Student: The target is the SCP2 domain-containing protein from Anaerostipes: MTEKEQKFIDRIRLAVQLANEDEEGKKLADRLLDGKIIVRITDGITMNILIKDHQLQFVDSSDHPRAVYEYGNIDSALKLLDKKLSTYSATVHKQLKLMGLSTLNDAFDKILNLAYEHANGLR

The starting minibinder is: SKKELIIEYVRIRMYNGLALFLPEKEAEGYTAFMVDLFKKFVAGEKTLEEVKKEVEEKVKNASDEVKQIFLNALNIMDENREELNSLN

A model of the two together, with the target as the first chain:
Amino acid sequence: MTEKEQKFIDRIRLAVQLANEDEEGKKLADRLLDGKIIVRITDGITMNILIKDHQLQFVDSSDHPRAVYEYGNIDSALKLLDKKLSTYSATVHKQLKLMGLSTLNDAFDKILNLAYEHANGLR
Amino acid sequence: SKKELIIEYVRIRMYNGLALFLPEKEAEGYTAFMVDLFKKFVAGEKTLEEVKKEVEEKVKNASDEVKQIFLNALNIMDENREELNSLN
Repeated sequence: MTEKEQKFIDRIRLAVQLANEDEEGKKLADRLLDGKIIVRITDGITMNILIKDHQLQFVDSSDHPRAVYEYGNIDSALKLLDKKLSTYSATVHKQLKLMGLSTLNDAFDKILNLAYEHANGLR
Repeated sequence: SKKELIIEYVRIRMYNGLALFLPEKEAEGYTAFMVDLFKKFVAGEKTLEEVKKEVEEKVKNASDEVKQIFLNALNIMDENREELNSLN
């Protein structure tokens, strides 16, 4: 596992932790519909997140997602996570693929924004 | 152009969203329907309200997931209406 891959995993873990435990993160999690979101890098890391009653838990199964948040590669993933690449541009240029419920993907994206702020000392 | 990028963004988001829940042919059909309306809106052939009404009729019996995906496409159109209605 590369340093970049570990940074990616750590950021997704932080996002889930904030959604469950942080005061602002919990408010953002209140907008999450129940279901599974798969956060992954194409042909790479996969992180499955089960959402139930606005709580998030990593699970082993990728079956029956309601949403998929897929990064094209590790470099695009880190740029997106660090706000160096917009989701709009990444989507059009196929560096980001958002599948399934737009409301779930968009709500999760706000939690990723909070994780960015925490990781960079902005909170 | 910026208009072409917005239309392409909507096309991509809709197809990818729908394809998680629907067979490819159905996802393609819904996406083509919405892109056609979007282009007519840009061309001044339809108002945003006319587009919303046609979408409502098209998806009236569809699942909540399909309805939410169409609603997101309409919101993208509405959020970008100044750029979409420009002469460039």

Tutor: Every structure and binding outcome here comes from computation rather than experiment.

Student: The binder's Arg13 rests against the target's Thr91 and Leu98 and forms a salt bridge with Asp106. Quick check on arginine 13 to lysine: gain, loss, or wash?

Tutor: A large predicted loss. Lysine keeps the salt bridge but gives up the packing, so positive charge alone seems insufficient without arginine's longer reach and flat tip.

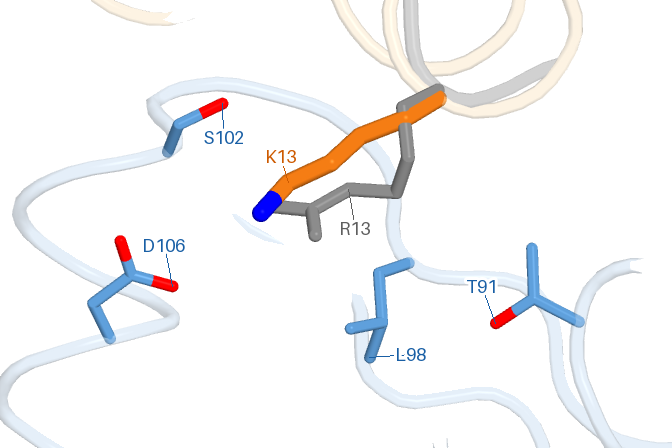
Arginine 13 (gray) to lysine (orange), with the target's Thr91, Leu98 and Asp106 in blue. The close-ups each come from a single predicted structure, whose polar contacts are dashed; a bond that most other predictions lack is treated as absent in the text.

Student: The binder's Tyr9 touches the target's Tyr88, Thr91 and Val92, and its Asn72 meets the target's Ser102. Does tyrosine 9 to isoleucine, with asparagine 72 to glycine, reduce affinity?

Tutor: No, predicted affinity rises, and this design becomes the current lead. Isoleucine keeps the same partners, while glycine only grazes the target's Ser102 and Thr103. Removing a side chain may ease crowding, but neither replacement is isolated here.

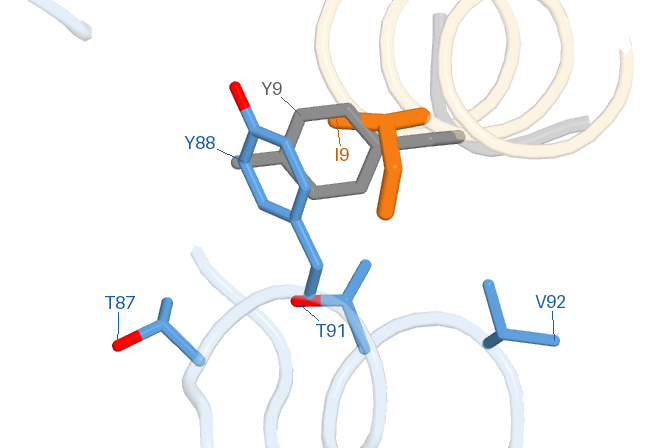
Tyrosine 9 to isoleucine, beside the target's Tyr88, Thr91 and Val92.

Student: In the current lead, Leu5 touches the target's Val92. What would you expect from leucine 5 to tryptophan?

Tutor: Expect weaker binding, likely. Tryptophan keeps that contact and also reaches the target's Ser89 and His93, so the contacts don't explain the decline.

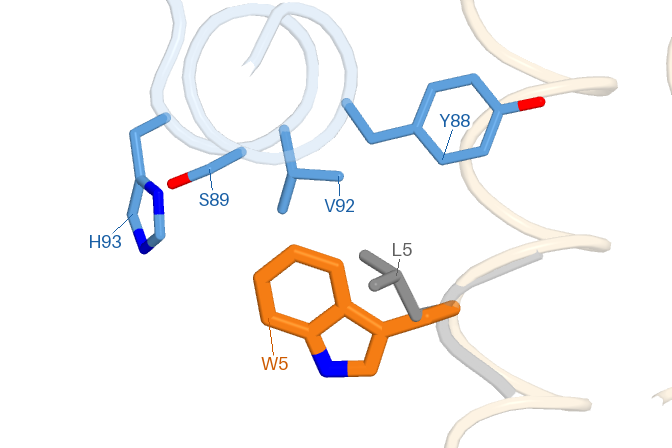
Leucine 5 to tryptophan, near the target's Ser89, Val92 and His93.

Student: The binder's Arg13 and Asn16 lie against the target's Leu98 and Lys97, respectively. Arginine 13 to glutamine plus asparagine 16 to methionine: gain, loss, or wash?

Tutor: A large computed loss. Methionine adds contacts with the target's Met99 and Gly100, but glutamine finds no stable partner, and the binder's Leu5 and Ile9 lose packing. Given the lysine result, I suspect the missing arginine, though either replacement could contribute.

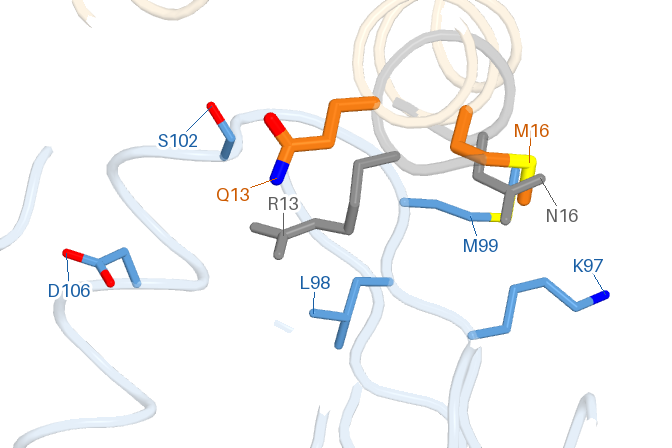
Arginine 13 to glutamine and asparagine 16 to methionine, with the target's Lys97, Leu98 and Met99.

Student: The binder's Ile12 sits on the target's Thr91, and its Ile76 brushes the target's Tyr88. Does isoleucine 12 to valine, with isoleucine 76 to leucine, reduce affinity?

Tutor: Yes, modelled affinity falls. Valine hardly reaches Thr91, leucine makes no lasting contact, and the binder's Gln68 loses its hydrogen bond to the target's Thr103. Valine may be too short, but the two effects can't be separated.

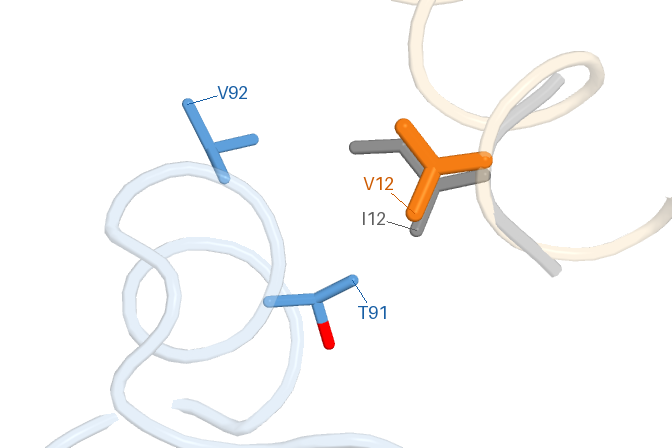
Isoleucine 12 to valine, beside the target's Thr91 and Val92.

Student: The binder's Glu8 skims the target's Val92, its Phe21 covers the target's Arg66, Gly100 and Leu101, and its Leu71 meets the target's Thr103. What would you expect from glutamate 8 to aspartate, phenylalanine 21 to methionine and leucine 71 to isoleucine?

Tutor: Expect weaker binding. Aspartate falls out of contact and methionine loses Arg66, while isoleucine keeps Thr103. One possibility is that a flexible chain fits these target loops less well than a ring.

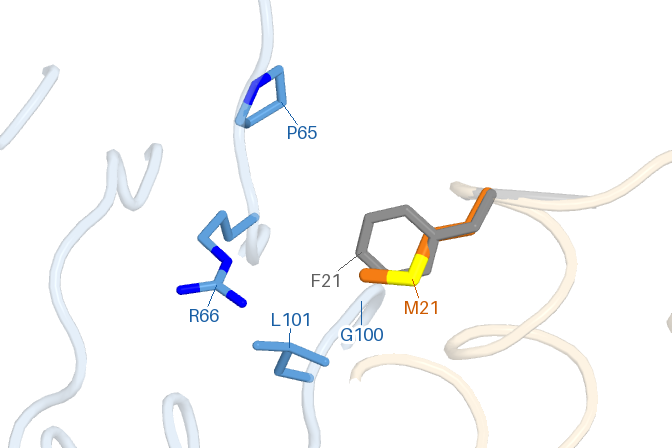
Phenylalanine 21 to methionine, with the target's Arg66, Gly100 and Leu101.

Student: The binder's Leu5 touches the target's Val92, as does its Glu8, faintly. Leucine 5 to proline with glutamate 8 to aspartate: gain, loss, or wash?

Tutor: A predicted loss. Proline only brushes the target's Tyr88, and aspartate has no steady partner. Both favor helices less than the residues they replace, so they may unsettle the binder's first helix.

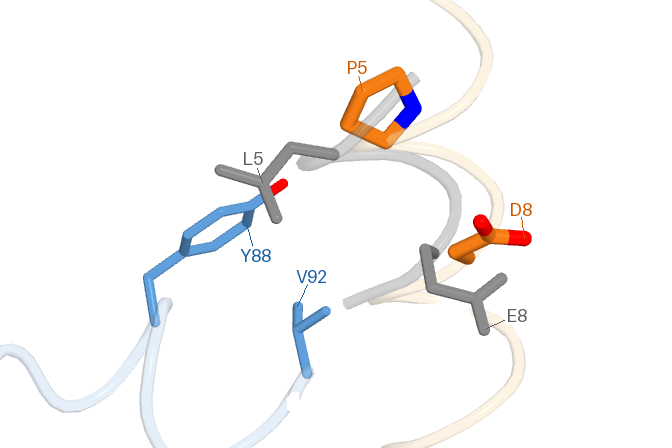
Leucine 5 to proline and glutamate 8 to aspartate, near the target's Tyr88 and Val92.

Student: The binder's Asn80 hydrogen-bonds to the target's Tyr88. Does asparagine 80 to methionine reduce affinity?

Tutor: Yes, it reduces predicted affinity. Methionine makes no lasting contact, so the likely cost is a hydrogen bond lost with nothing in return.

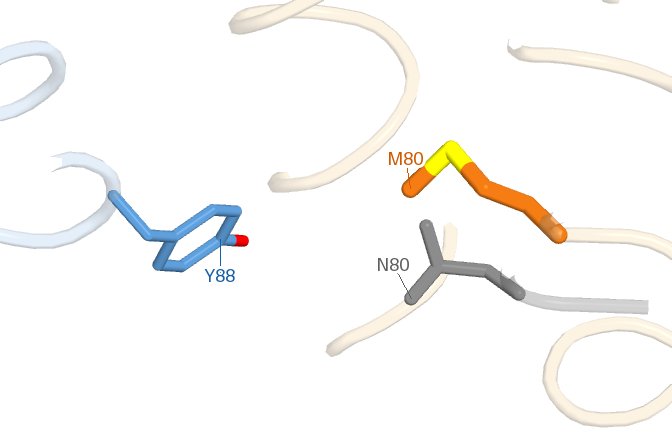
Asparagine 80 to methionine, with the target's Tyr88.

Student: The binder's Leu20 lies against the target's Val68 and Gly100. What would you expect from leucine 20 to isoleucine?

Tutor: Expect weaker binding, probably. Isoleucine keeps Gly100 but trades Val68 for the target's Met99. The two side chains are similarly hydrophobic, which points to shape: isoleucine branches closer to the backbone.

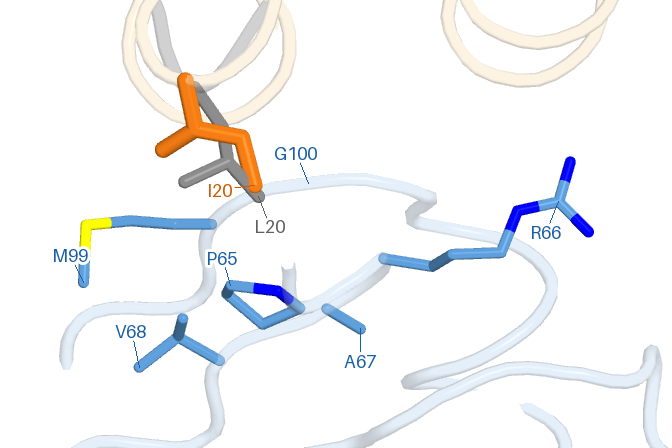
Leucine 20 to isoleucine, among the target's Val68, Met99 and Gly100.

Student: The binder's Asn16 rests on the target's Lys97. Asparagine 16 to isoleucine: gain, loss, or wash?

Tutor: A large predicted loss. The binder's placement is too uncertain to read contacts from. A branched, nonpolar residue may fit poorly beside this target strand, but that is conjecture.

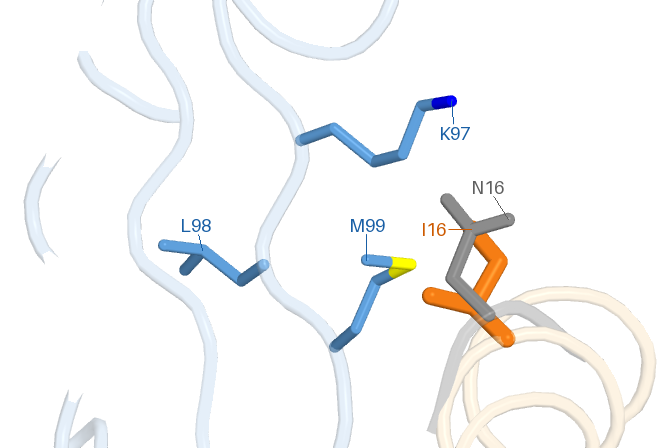
Asparagine 16 to isoleucine, with the target's Lys97, Leu98 and Met99.

Student: Back to the binder's Leu20, on the target's Val68 and Gly100. Does leucine 20 to phenylalanine reduce affinity?

Tutor: No, it raises computed affinity, and this design becomes the current lead. The ring keeps both partners and adds the target's Pro65, Arg66 and Met99. That broader coverage apparently outweighs the binder's Phe21 losing Arg66 and its Gly17 losing a backbone hydrogen bond to Gly100.

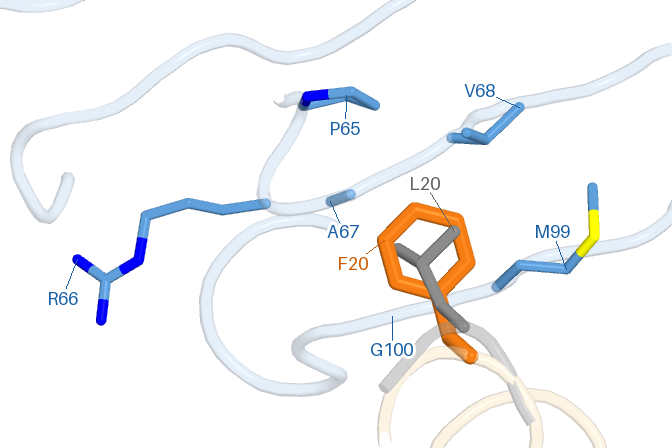
Leucine 20 to phenylalanine, among the target's Pro65, Arg66, Val68, Met99 and Gly100.

Student: The current lead's Asn80 still hydrogen-bonds to the target's Tyr88. What would you expect from asparagine 80 to leucine?

Tutor: Expect much weaker binding. Leucine finds no stable partner, and the binder's Ile9 and Arg13 lose contacts with the target's Thr91. As with methionine, a nonpolar side chain seems unable to stand in for the amide.

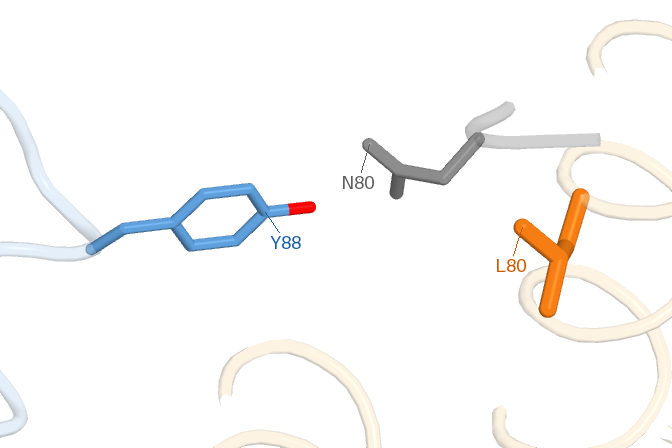
Asparagine 80 to leucine, with the target's Tyr88.

Student: The binder's Phe21 touches the target's Gly100 and Leu101, its Ile69 also meets Gly100, and its Glu79 grazes the target's Tyr88. Phenylalanine 21 to glutamine, isoleucine 69 to serine and glutamate 79 to arginine: gain, loss, or wash?

Tutor: A large modelled loss. On the target, glutamine only skims Arg66 and Gly100, serine Ser102, and arginine Tyr88. Lost hydrophobic packing around Gly100 is a plausible cause, though no single replacement can be blamed.

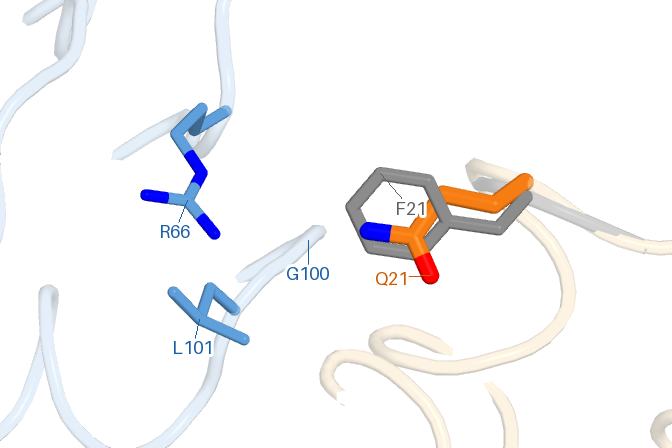
Phenylalanine 21 to glutamine, near the target's Arg66, Gly100 and Leu101.

Student: The binder's Glu8 hardly reaches the target's Val92, while its Phe21 sits on the target's Gly100 and Leu101. Does glutamate 8 to methionine, with phenylalanine 21 to histidine, reduce affinity?

Tutor: Yes, predicted affinity drops sharply. Methionine settles against Val92, but histidine makes only glancing contacts, and the binder's Phe20 loses the target's Arg66. The smaller, more polar ring may cost more than methionine supplies.

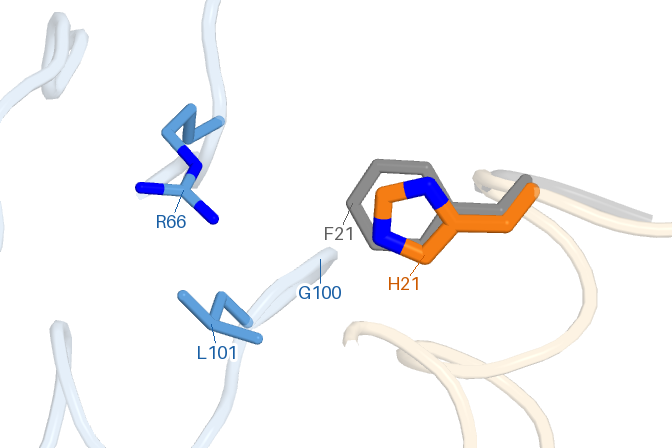
Phenylalanine 21 to histidine, near the target's Arg66, Gly100 and Leu101.

Student: The binder's Ile9 contacts the target's Tyr88, Thr91 and Val92. What would you expect from isoleucine 9 to tyrosine, the starting residue?

Tutor: Expect stronger binding, probably, making this the current lead. Tyrosine trades Val92 for the target's Thr87, while the binder's Leu5 and Ile6 gain packing against Tyr88. The ring seems to seat the first helix better. This also hints that the binder's Gly72 drove the earlier paired gain, although position 20 has changed since.

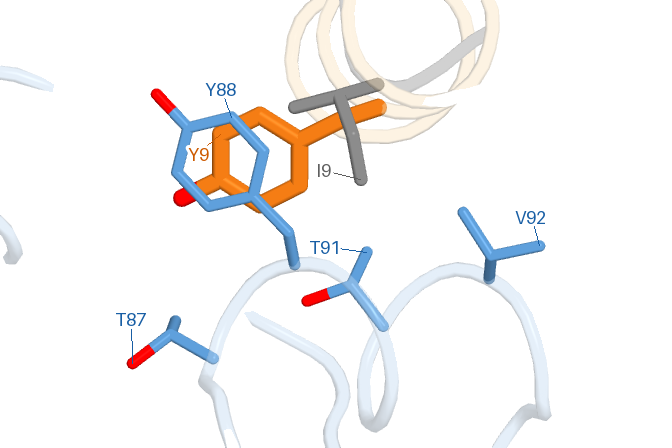
Isoleucine 9 to tyrosine, beside the target's Thr87, Tyr88 and Thr91.

Student: The binder's Phe21 still covers the target's Gly100 and Leu101, and its Gln68 hydrogen-bonds to the target's Thr103. Phenylalanine 21 to histidine with glutamine 68 to serine: gain, loss, or wash?

Tutor: A predicted loss. Serine preserves the hydrogen bond, whereas histidine again only brushes the target. Every design that replaces Phe21 fares worse, which suggests it matters, though each carries other replacements too.

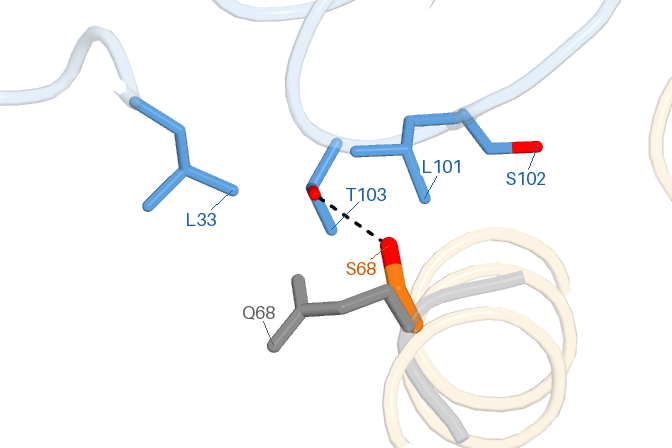
Glutamine 68 to serine, with the target's Leu33, Leu101 and Thr103.

Student: The binder's Glu8 now rests on the target's Val92. Its Ile69 grazes the target's Gly100, Leu101 and Ser102, and its Ile76 the target's Tyr88. Do glutamate 8 to tryptophan, isoleucine 69 to asparagine and isoleucine 76 to phenylalanine reduce affinity?

Tutor: No, they raise predicted affinity, and all three enter the current lead. Asparagine hydrogen-bonds to the backbone of Gly100 and Ser102 and to the Ser102 side chain. Phenylalanine lies against Tyr88, while tryptophan scarcely meets Val92. The binder's Glu79 gains a salt bridge to the target's Lys110, though its Asn80 loses the bond to Tyr88. The new polar and ring contacts plausibly compensate, but the credit belongs to the set.

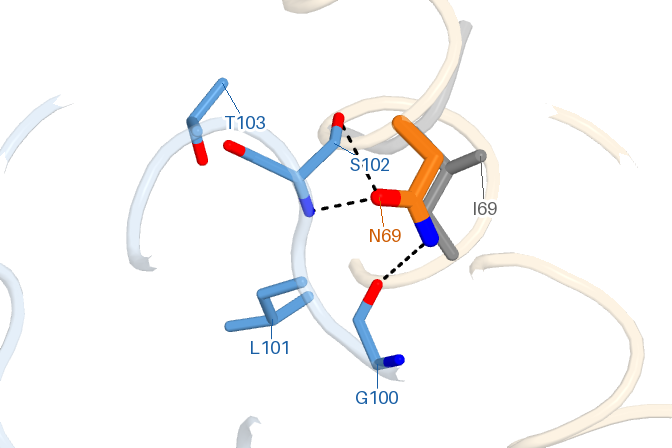
Isoleucine 69 to asparagine, beside the target's Gly100, Leu101 and Ser102.

Student: The binder's Gly72 skims the target's Ser102, Thr103 and Asp106. Its Phe76 leans on the target's Tyr88, which its Asn80 just brushes. What would you expect from glycine 72 to serine, phenylalanine 76 to histidine and asparagine 80 to serine?

Tutor: Expect weaker binding, likely. The binder's Ser72 and His76 both hydrogen-bond to Asp106, but the ring contact with Tyr88 disappears, Ser80 has no steady partner, and Asn69 loses part of its network. The new bonds may not repay what they displace.

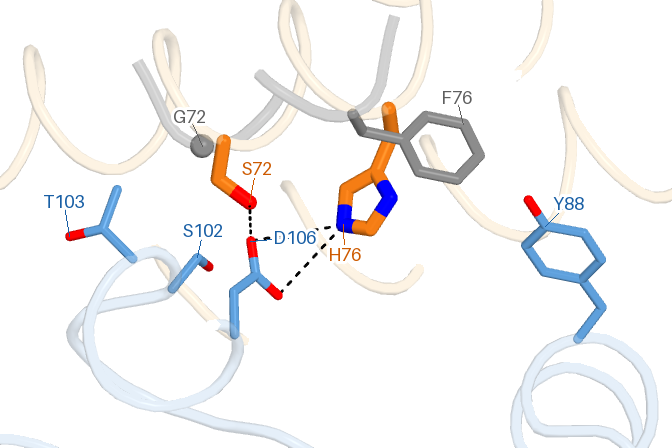
Glycine 72 to serine and phenylalanine 76 to histidine, with the target's Tyr88, Ser102 and Asp106.

Student: Which design ranks highest overall?

Tutor: The current lead, which differs from the start by Trp8, Phe20, Asn69, Gly72 and Phe76. Its interface is confidently modelled, and it is predicted to bind far better than the start: SKKELIIWYVRIRMYNGLAFFLPEKEAEGYTAFMVDLFKKFVAGEKTLEEVKKEVEEKVKNASDEVKQNFLGALNFMDENREELNSLN

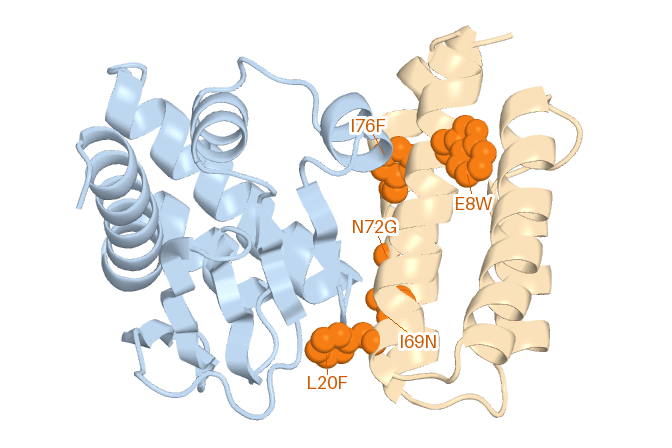
The final complex, with the target pale blue, the binder pale orange and side chains that differ from the start as orange spheres.

Student: So what does this target want from a binder?

Tutor: On the binder's first helix, the predictions favor Tyr9 against the target helix bearing Tyr88, flanked by hydrophobic Leu5 and Ile12. They favor Arg13, combining packing with a salt bridge to the target's Asp106, and small, polar Asn16 beside the target's Lys97. Aromatic Phe20, and probably Phe21, suit the target's loop at Gly100.

On the fourth helix, the evidence comes mostly from combined replacements. It favors Asn69 bonding to that loop's backbone, tiny Gly72, and aromatic Phe76 against the target's Tyr88.

The predictions disfavor lysine at binder position 13, isoleucine at 16 or 20, tryptophan at 5, and nonpolar residues at 80 where asparagine supplies a hydrogen bond. With less certainty, they also argue against proline at 5, a shorter side chain at 12 and polar residues at 21.